# Sequence variants of a nanobody designed against a halobacterial cupin

The starting design was a 124-residue nanobody (VHH) that sat against a cupin from Halobacteria using all three CDRs and a framework tryptophan. CDR1 and CDR2 met an acidic loop and its neighbours, while CDR3 spread across nearby strands and loops. Every structure and binding outcome described here came from computation, and none was measured in an experiment.

Target sequence (possibly one domain of the protein): MADSTEVDELVVTELSDTNSTAVEAGRTESVDLSDVSVTRATKEPEWGTDGDRGGAEPDYCQNAHDIYVVSGTLGLELDDGTRTEITAGCAATIPPGHSGWTVGDERLVYLEFDPSE

Starting binder sequence: QVQLVETGGGLVQPGGSLRLSCAASGFTFSDYWMGWARQVPGKGLEWVSYISTKGTPYYQSSVKGRFTISRDNAKSTVYLQMNSLKPEDTAVYYCARYGGGPYESLDDDGSDYWGQGTQVTVSS

Backbone model:
């Protein structure tokens, strides 16, 4: 059975940089729609070290993410050693066991989508 | 153990200037992104500026061109030079330490340490 939610009201809300929360090397802000939460993440150049760990064992994120890259490029390493870059205009499901960084000198902006219960 | 102590707040007329300082101790200052946030009366806490470990500055649009963040790693101090102050800049200004190190998660962590704040009042 597909999970469908009956939407009976127009919901419009604005992601505003002024109200974003500063985080390591950037900032985030979130809004709630009827069935989904939308987070905009802004990651500056220098976020992450382009995956350079200096020999240290990575502490990979264990959460899954559904994202859309608005601008810039997300560098990504999976715990099996796979490395890839996700460019603007791409949507992705990122499985547990990953680490990320901003590729190059362009600021990374992506959206993350989390389903509501 | 980790301490962030802000100084330099005060009362100033519109168009005036102030320089805030944040003295840091208890950690390796050069390893961390640092920044400033402010608590504006009637609004939540909002970010103002942050600066990378290499000294690259970033600004909220409402302060860009008027405020300058800088850091002196030898003195473990981050600064905020505030020029052309407006009444809407009235707030308690907090120094913040953000995370550092080689492991980055798409799960975001906010500031892990804050100072006690310094009041800035812009008023005739």

Numbering runs sequentially along each chain rather than by an antibody scheme. Each mutant was built on, and compared with, the best design so far, called the current lead.

## Mutant 1: S52N+G100K

Binder S52, in CDR2, hydrogen-bonded to target E46, and the backbone of binder G100, in CDR3, to target E24. Swapping both was predicted to diminish binding greatly, so the starting design remained the current lead. The mutant could not be placed reliably on the target. A longer residue at 52 may have spoiled the bond to E46, or lysine may have crowded CDR3, but the two effects could not be separated.

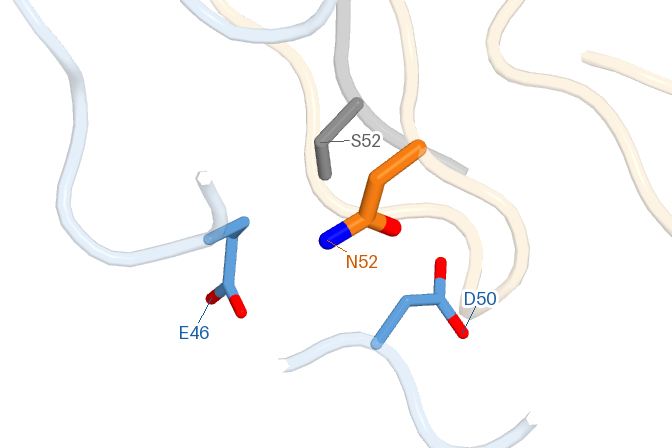
The S52N swap near target E46 and D50, with the old side chain gray, the new one orange and target residues blue. Throughout, dashed lines are the polar contacts of just the one model drawn; a bond that most other predictions lack is treated as absent in the text.

## Mutant 2: Y103G+L106P

In CDR3, binder Y103 lay against target R53 and the stretch from A56 to D59, while binder L106 rested on target W47 and H65. By the model, the double mutant was far less likely to bind, and it was dropped. No dependable binding mode emerged. Both swaps removed packing surface and changed the freedom of the backbone, so either could have been responsible.

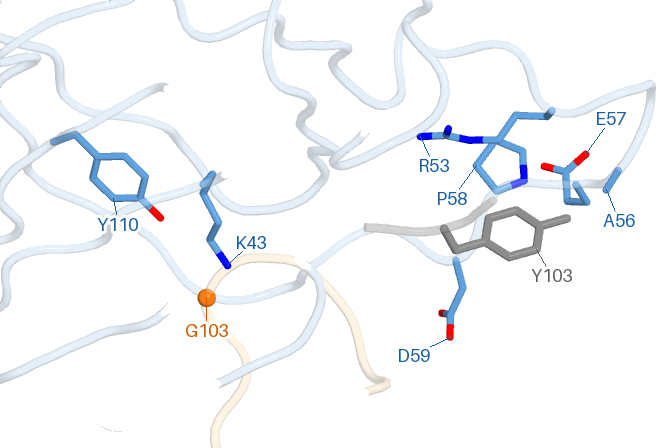
Y103G, with the mutant overlaid on the earlier design's pose, among target K43, R53, A56 to D59 and Y110.

## Mutant 3: P102K+E104G

The backbone of binder P102 hydrogen-bonded to target R53. Binder E104, also in CDR3, touched target W47, G48 and the like-charged E24, and its backbone bonded to target S99. Together the swaps were predicted to boost binding, and this mutant became the current lead.

K102 now touched target D59, which binder Y103 released. G104 kept the bond to S99 and added a backbone-to-backbone hydrogen bond with target G100, while binder W47 gained packing against target D17. Relief of repulsion from E24 was a plausible reason for the gain, although neither swap was tested alone.

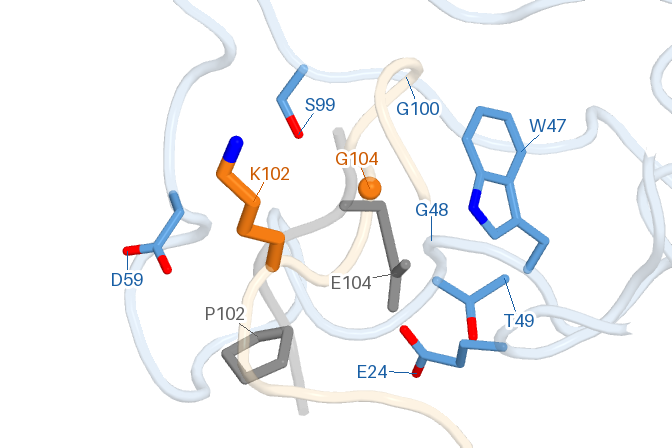
E104G and P102K with target E24, W47, G48, T49, D59, S99 and G100.

## Mutant 4: Y103G

In the current lead, binder Y103 leaned on target G48, E57 and P58. Replacing it with glycine made the design more likely to bind, by the model, and the swap was carried forward.

The backbone of G103 formed a hydrogen bond to target E24, while binder W47 lost its packing against target D17. A smaller, more flexible residue probably let the main chain approach E24. The result also cast suspicion on L106P in mutant 2, though the surrounding sequence had since changed.

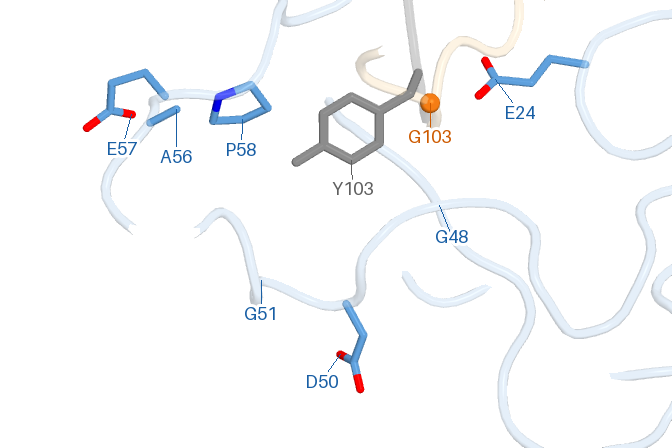
Y103G with target E24, G48, D50, G51 and A56 to P58.

## Mutant 5: G104L

Binder G104 shared a main-chain hydrogen bond with target G100. Leucine here was predicted to diminish binding and was not kept. L104 preserved that bond and reached target R53, and binder L106 gained contact with target I94, so the contacts did not explain the decline. The loop may have depended on a backbone shape that glycine adopts more easily.

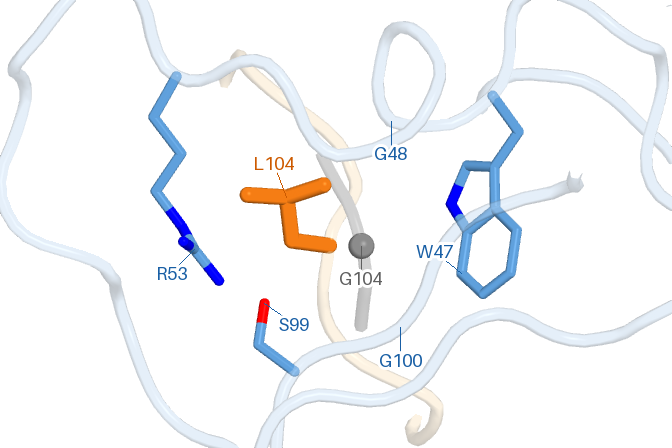
G104L with target W47, G48, R53, S99 and G100.

## Mutant 6: S111V

Binder S111, near the end of CDR3, only grazed target A22. The valine mutant was less likely to bind, by the model, leaving the current lead unchanged.

V111 made no consistent contact with the target. Elsewhere, binder W47 lost its hydrogen bond to the backbone of target D17 and met target A22, binder K102 touched target A56, and binder D109 formed a main-chain bond with target E24. These mixed changes gave no clear cause, though a branched side chain may have altered the shape of the loop.

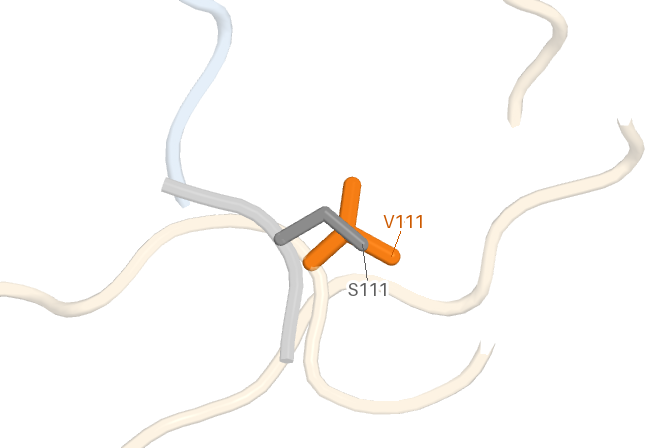
S111V, with no target residue near enough to be drawn.

## Mutant 7: G104P

This swap put proline in place of binder G104, whose backbone was bonded to that of target G100. The model predicted diminished binding, and glycine stayed. P104 settled against target W47 and G48, but the bond to G100 was gone. Proline lacks an amide hydrogen and stiffens the chain. Since leucine had kept the bond and still fared worse, loss of glycine's flexibility or small size was the likelier common cause.

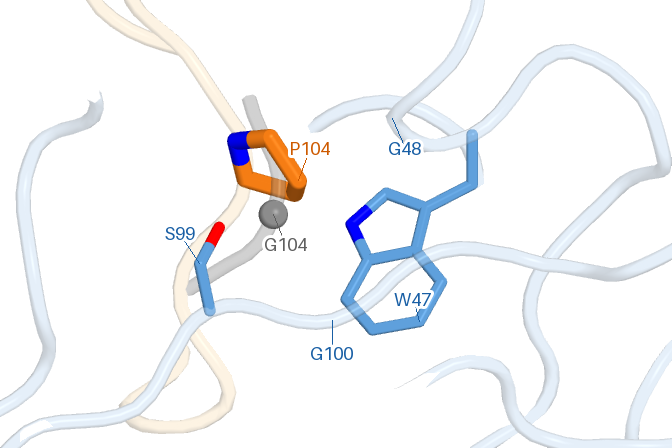
G104P with target W47, G48, S99 and G100.

## Mutant 8: W33Y+T56R

Binder W33, in CDR1, covered target A25, E44 and E46, and binder T56, in CDR2, hydrogen-bonded to the same E46. The pair of swaps was predicted to diminish binding sharply and was discarded. The model found no trustworthy placement for this mutant. Arginine might seem suited to an acidic loop, but it may have been too long for this spot, or tyrosine too small to replace tryptophan.

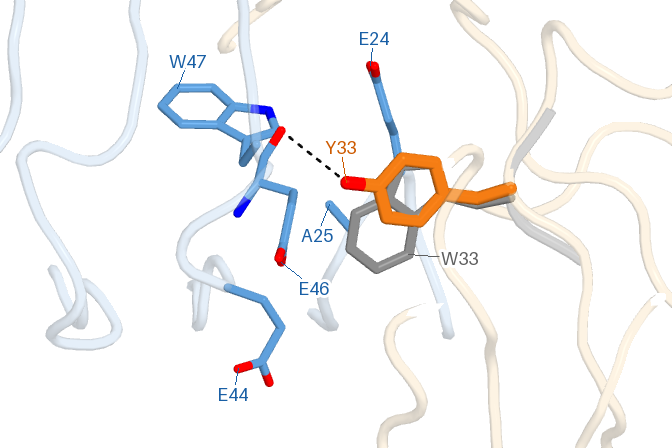
W33Y with target E24, A25, E44, E46 and W47.

## Mutant 9: Y98M

Binder Y98, at the start of CDR3, lay across target strand residues A22 and V23. With methionine there, the design was much less likely to bind, by the model, so tyrosine was retained. M98 touched only V23, and binder W47 lost both its bond to the target D17 backbone and its packing against target S20. A flexible hydrophobic chain apparently could not stand in for a broad, rigid ring.

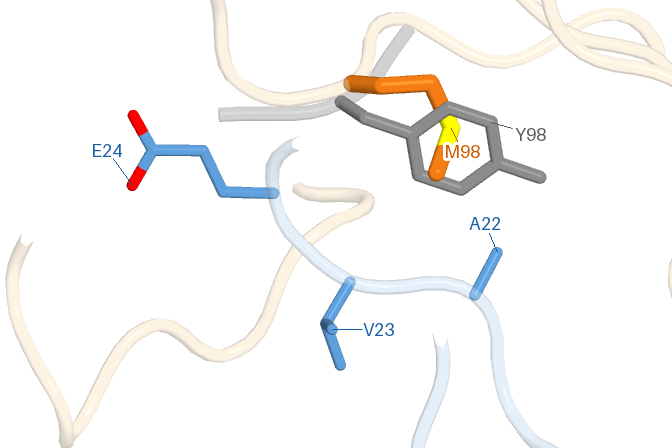
Y98M with target A22, V23 and E24.

## Mutant 10: Y50H+D108L

Binder Y50, in CDR2, contacted target A22, G26 and E44 and hydrogen-bonded to R27 and E44. Binder D108, in CDR3, touched target V23 and formed a salt bridge with K43. These swaps were predicted to diminish binding by a wide margin, and neither was kept.

H50 still touched A22 and G26 but made neither hydrogen bond. L108 lay against target T28 and A41, with no bond to K43. Binder W47 exchanged its contacts with target D17 and S20 for A22. Lost polar interactions at either swapped position could have accounted for the drop.

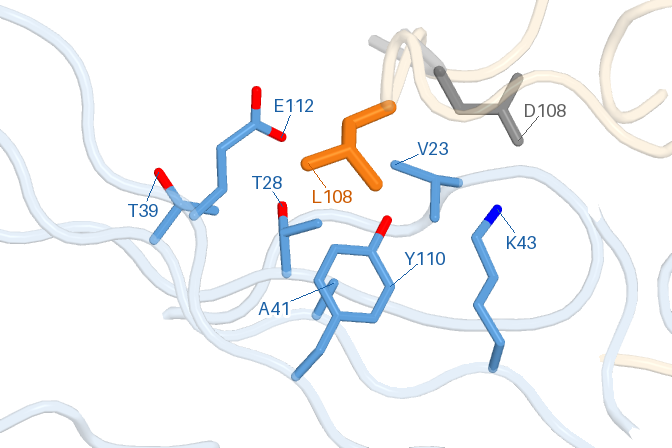
D108L with target V23, T28, T39, A41, K43, Y110 and E112.

## Mutant 11: Y98N

Asparagine replaced binder Y98, the ring resting on target A22 and V23. By the model, this mutant was far less likely to bind, and the current lead stood. N98 merely brushed target A22, V23 and E24. Binder Y58 gained contact with target P45, but binder W47 lost its bond to the target D17 backbone. The short polar side chain probably left much of the ring's space unfilled.

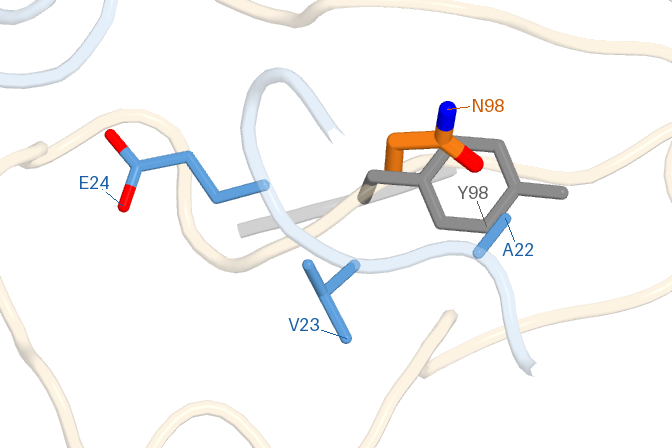
Y98N with target A22, V23 and E24.

## Mutant 12: D108N

Binder D108, which touched target V23 and paired with the charge of target K43, was swapped for its neutral amide counterpart. The change was predicted to boost binding, and the mutant became the current lead.

N108 sat against target V23 and T28 and hydrogen-bonded to K43 and Y110. Binder W47 gained target A22 while losing its D17 bond and S20 packing, and binder D107 lost contact with target C61. An amide can both donate and accept hydrogen bonds and costs less to bury than a carboxylate, which may have outweighed the loss of the salt bridge.

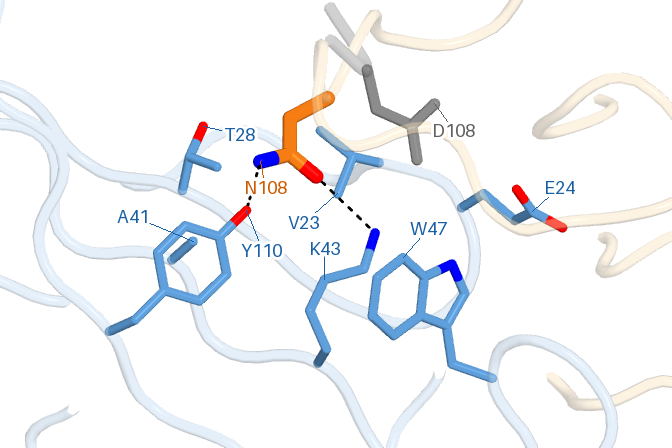
D108N with target V23, E24, T28, A41, K43, W47 and Y110.

## Mutant 13: G104P

With N108 in place, proline was again swapped for binder G104, still bonded to the backbone of target G100. It was predicted to diminish binding and was set aside. P104 touched target W47, G48 and G100, and its backbone bonded to target S99 instead of G100. The added packing seemingly did not compensate for a stiffer loop.

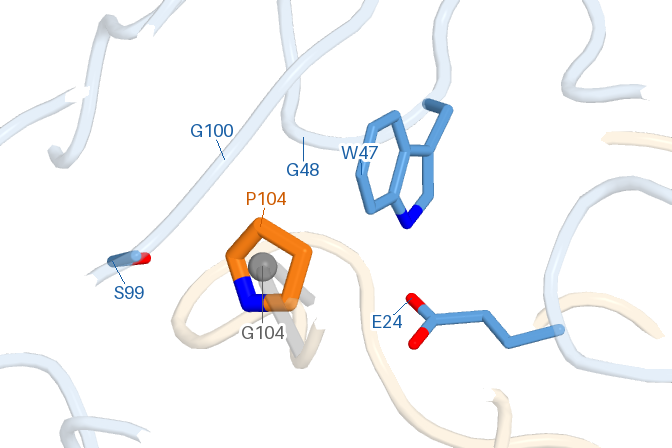
G104P with target E24, W47, G48, S99 and G100.

## Mutant 14: Y98E

Binder Y98 now lay against target E24 as well as A22 and V23. Glutamate made the design much less likely to bind, by the model, and was not adopted. E98 only skimmed those residues, and binder N108 lost contact with target V23. New contacts from binder W33 to target D52, and from binder W47 to target S20, did not make up the difference. The missing ring was again the likely cause, perhaps compounded by an acid near E24.

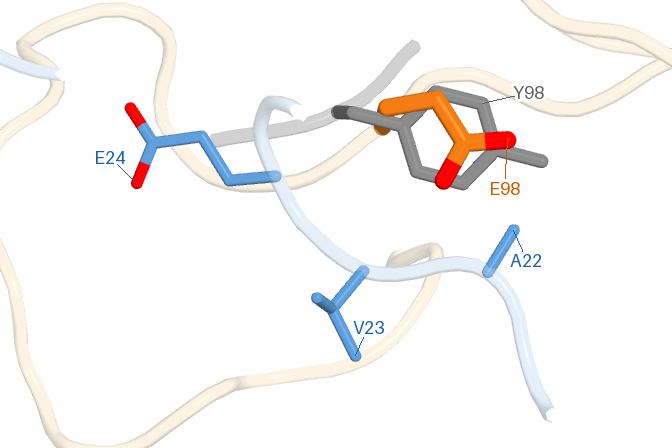
Y98E with target A22, V23 and E24.

## Mutant 15: Y98D

Aspartate took the place of binder Y98 over target A22, V23 and E24. This swap was predicted to diminish binding severely, so tyrosine stayed.

D98 hydrogen-bonded to the backbone of target A25 but pressed against the like-charged E24. The nanobody shifted: its W33 left target E44, its Y50 left target G26, and its W47 lost a hydrogen bond to target S20. Repulsion may have contributed, but neutral replacements had also fared badly, pointing to lost aromatic packing as the shared problem.

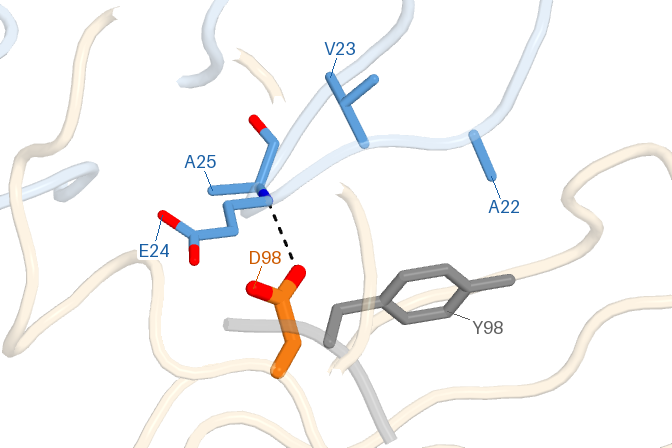
Y98D with target A22, V23, E24 and A25.

## Mutant 16: W33V+K102N

Binder W33 spanned target E24, A25, E44 and E46, whereas binder K102 had no persistent target contact. By the model, the mutant was far less likely to bind, and it was not kept. Its position on the target was too uncertain to assign contacts. Loss of the large indole was the more plausible cause, although K102N could not be excluded.

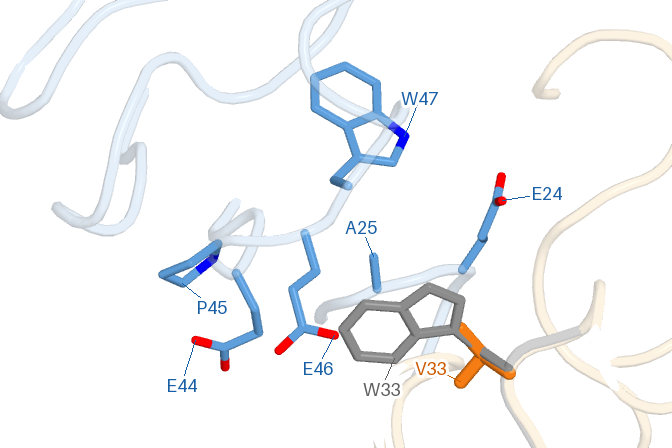
W33V, with the mutant overlaid on the earlier design's pose, among target E24, A25 and E44 to W47.

## The final design

The best design overall was mutant 12, carrying P102K+Y103G+E104G+D108N. By the model, it was far more likely to bind than the starting design, and its interface was predicted with confidence.

Final binder sequence: QVQLVETGGGLVQPGGSLRLSCAASGFTFSDYWMGWARQVPGKGLEWVSYISTKGTPYYQSSVKGRFTISRDNAKSTVYLQMNSLKPEDTAVYYCARYGGGKGGSLDNDGSDYWGQGTQVTVSS

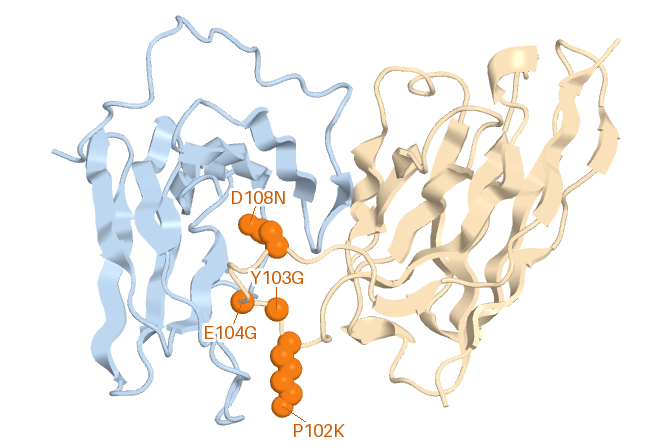
The final complex, with the target pale blue, the binder pale orange and side chains that differ from the start as orange spheres.

## What the target wants from a binder

The predictions favored large aromatic side chains over the target segment from A22 to R27. The evidence was clearest at binder Y98, where methionine, asparagine, glutamate and aspartate each greatly diminished predicted binding. Binder W33 and Y50 bridged this segment and the target's acidic E44 to E46 loop, while the small hydroxyl residues S52 and T56 bonded to target E46. Mutants that changed any of these four fared much worse, though each carried a second swap.

Further along CDR3, the predictions favored glycine at 103 and 104, where the binder's backbone bonded to target E24 and G100. At 108 they preferred a neutral amide to an acid, with hydrogen bonds to target K43 and Y110. Binder L106 supplied hydrophobic packing against target W47 and H65, and binder D107 a hydrogen bond to target N63, although neither was tested alone.

The predictions argued against removing the ring at 98, placing leucine or proline at 104, putting valine at 111 and, more tentatively, bringing acidic side chains close to target E24.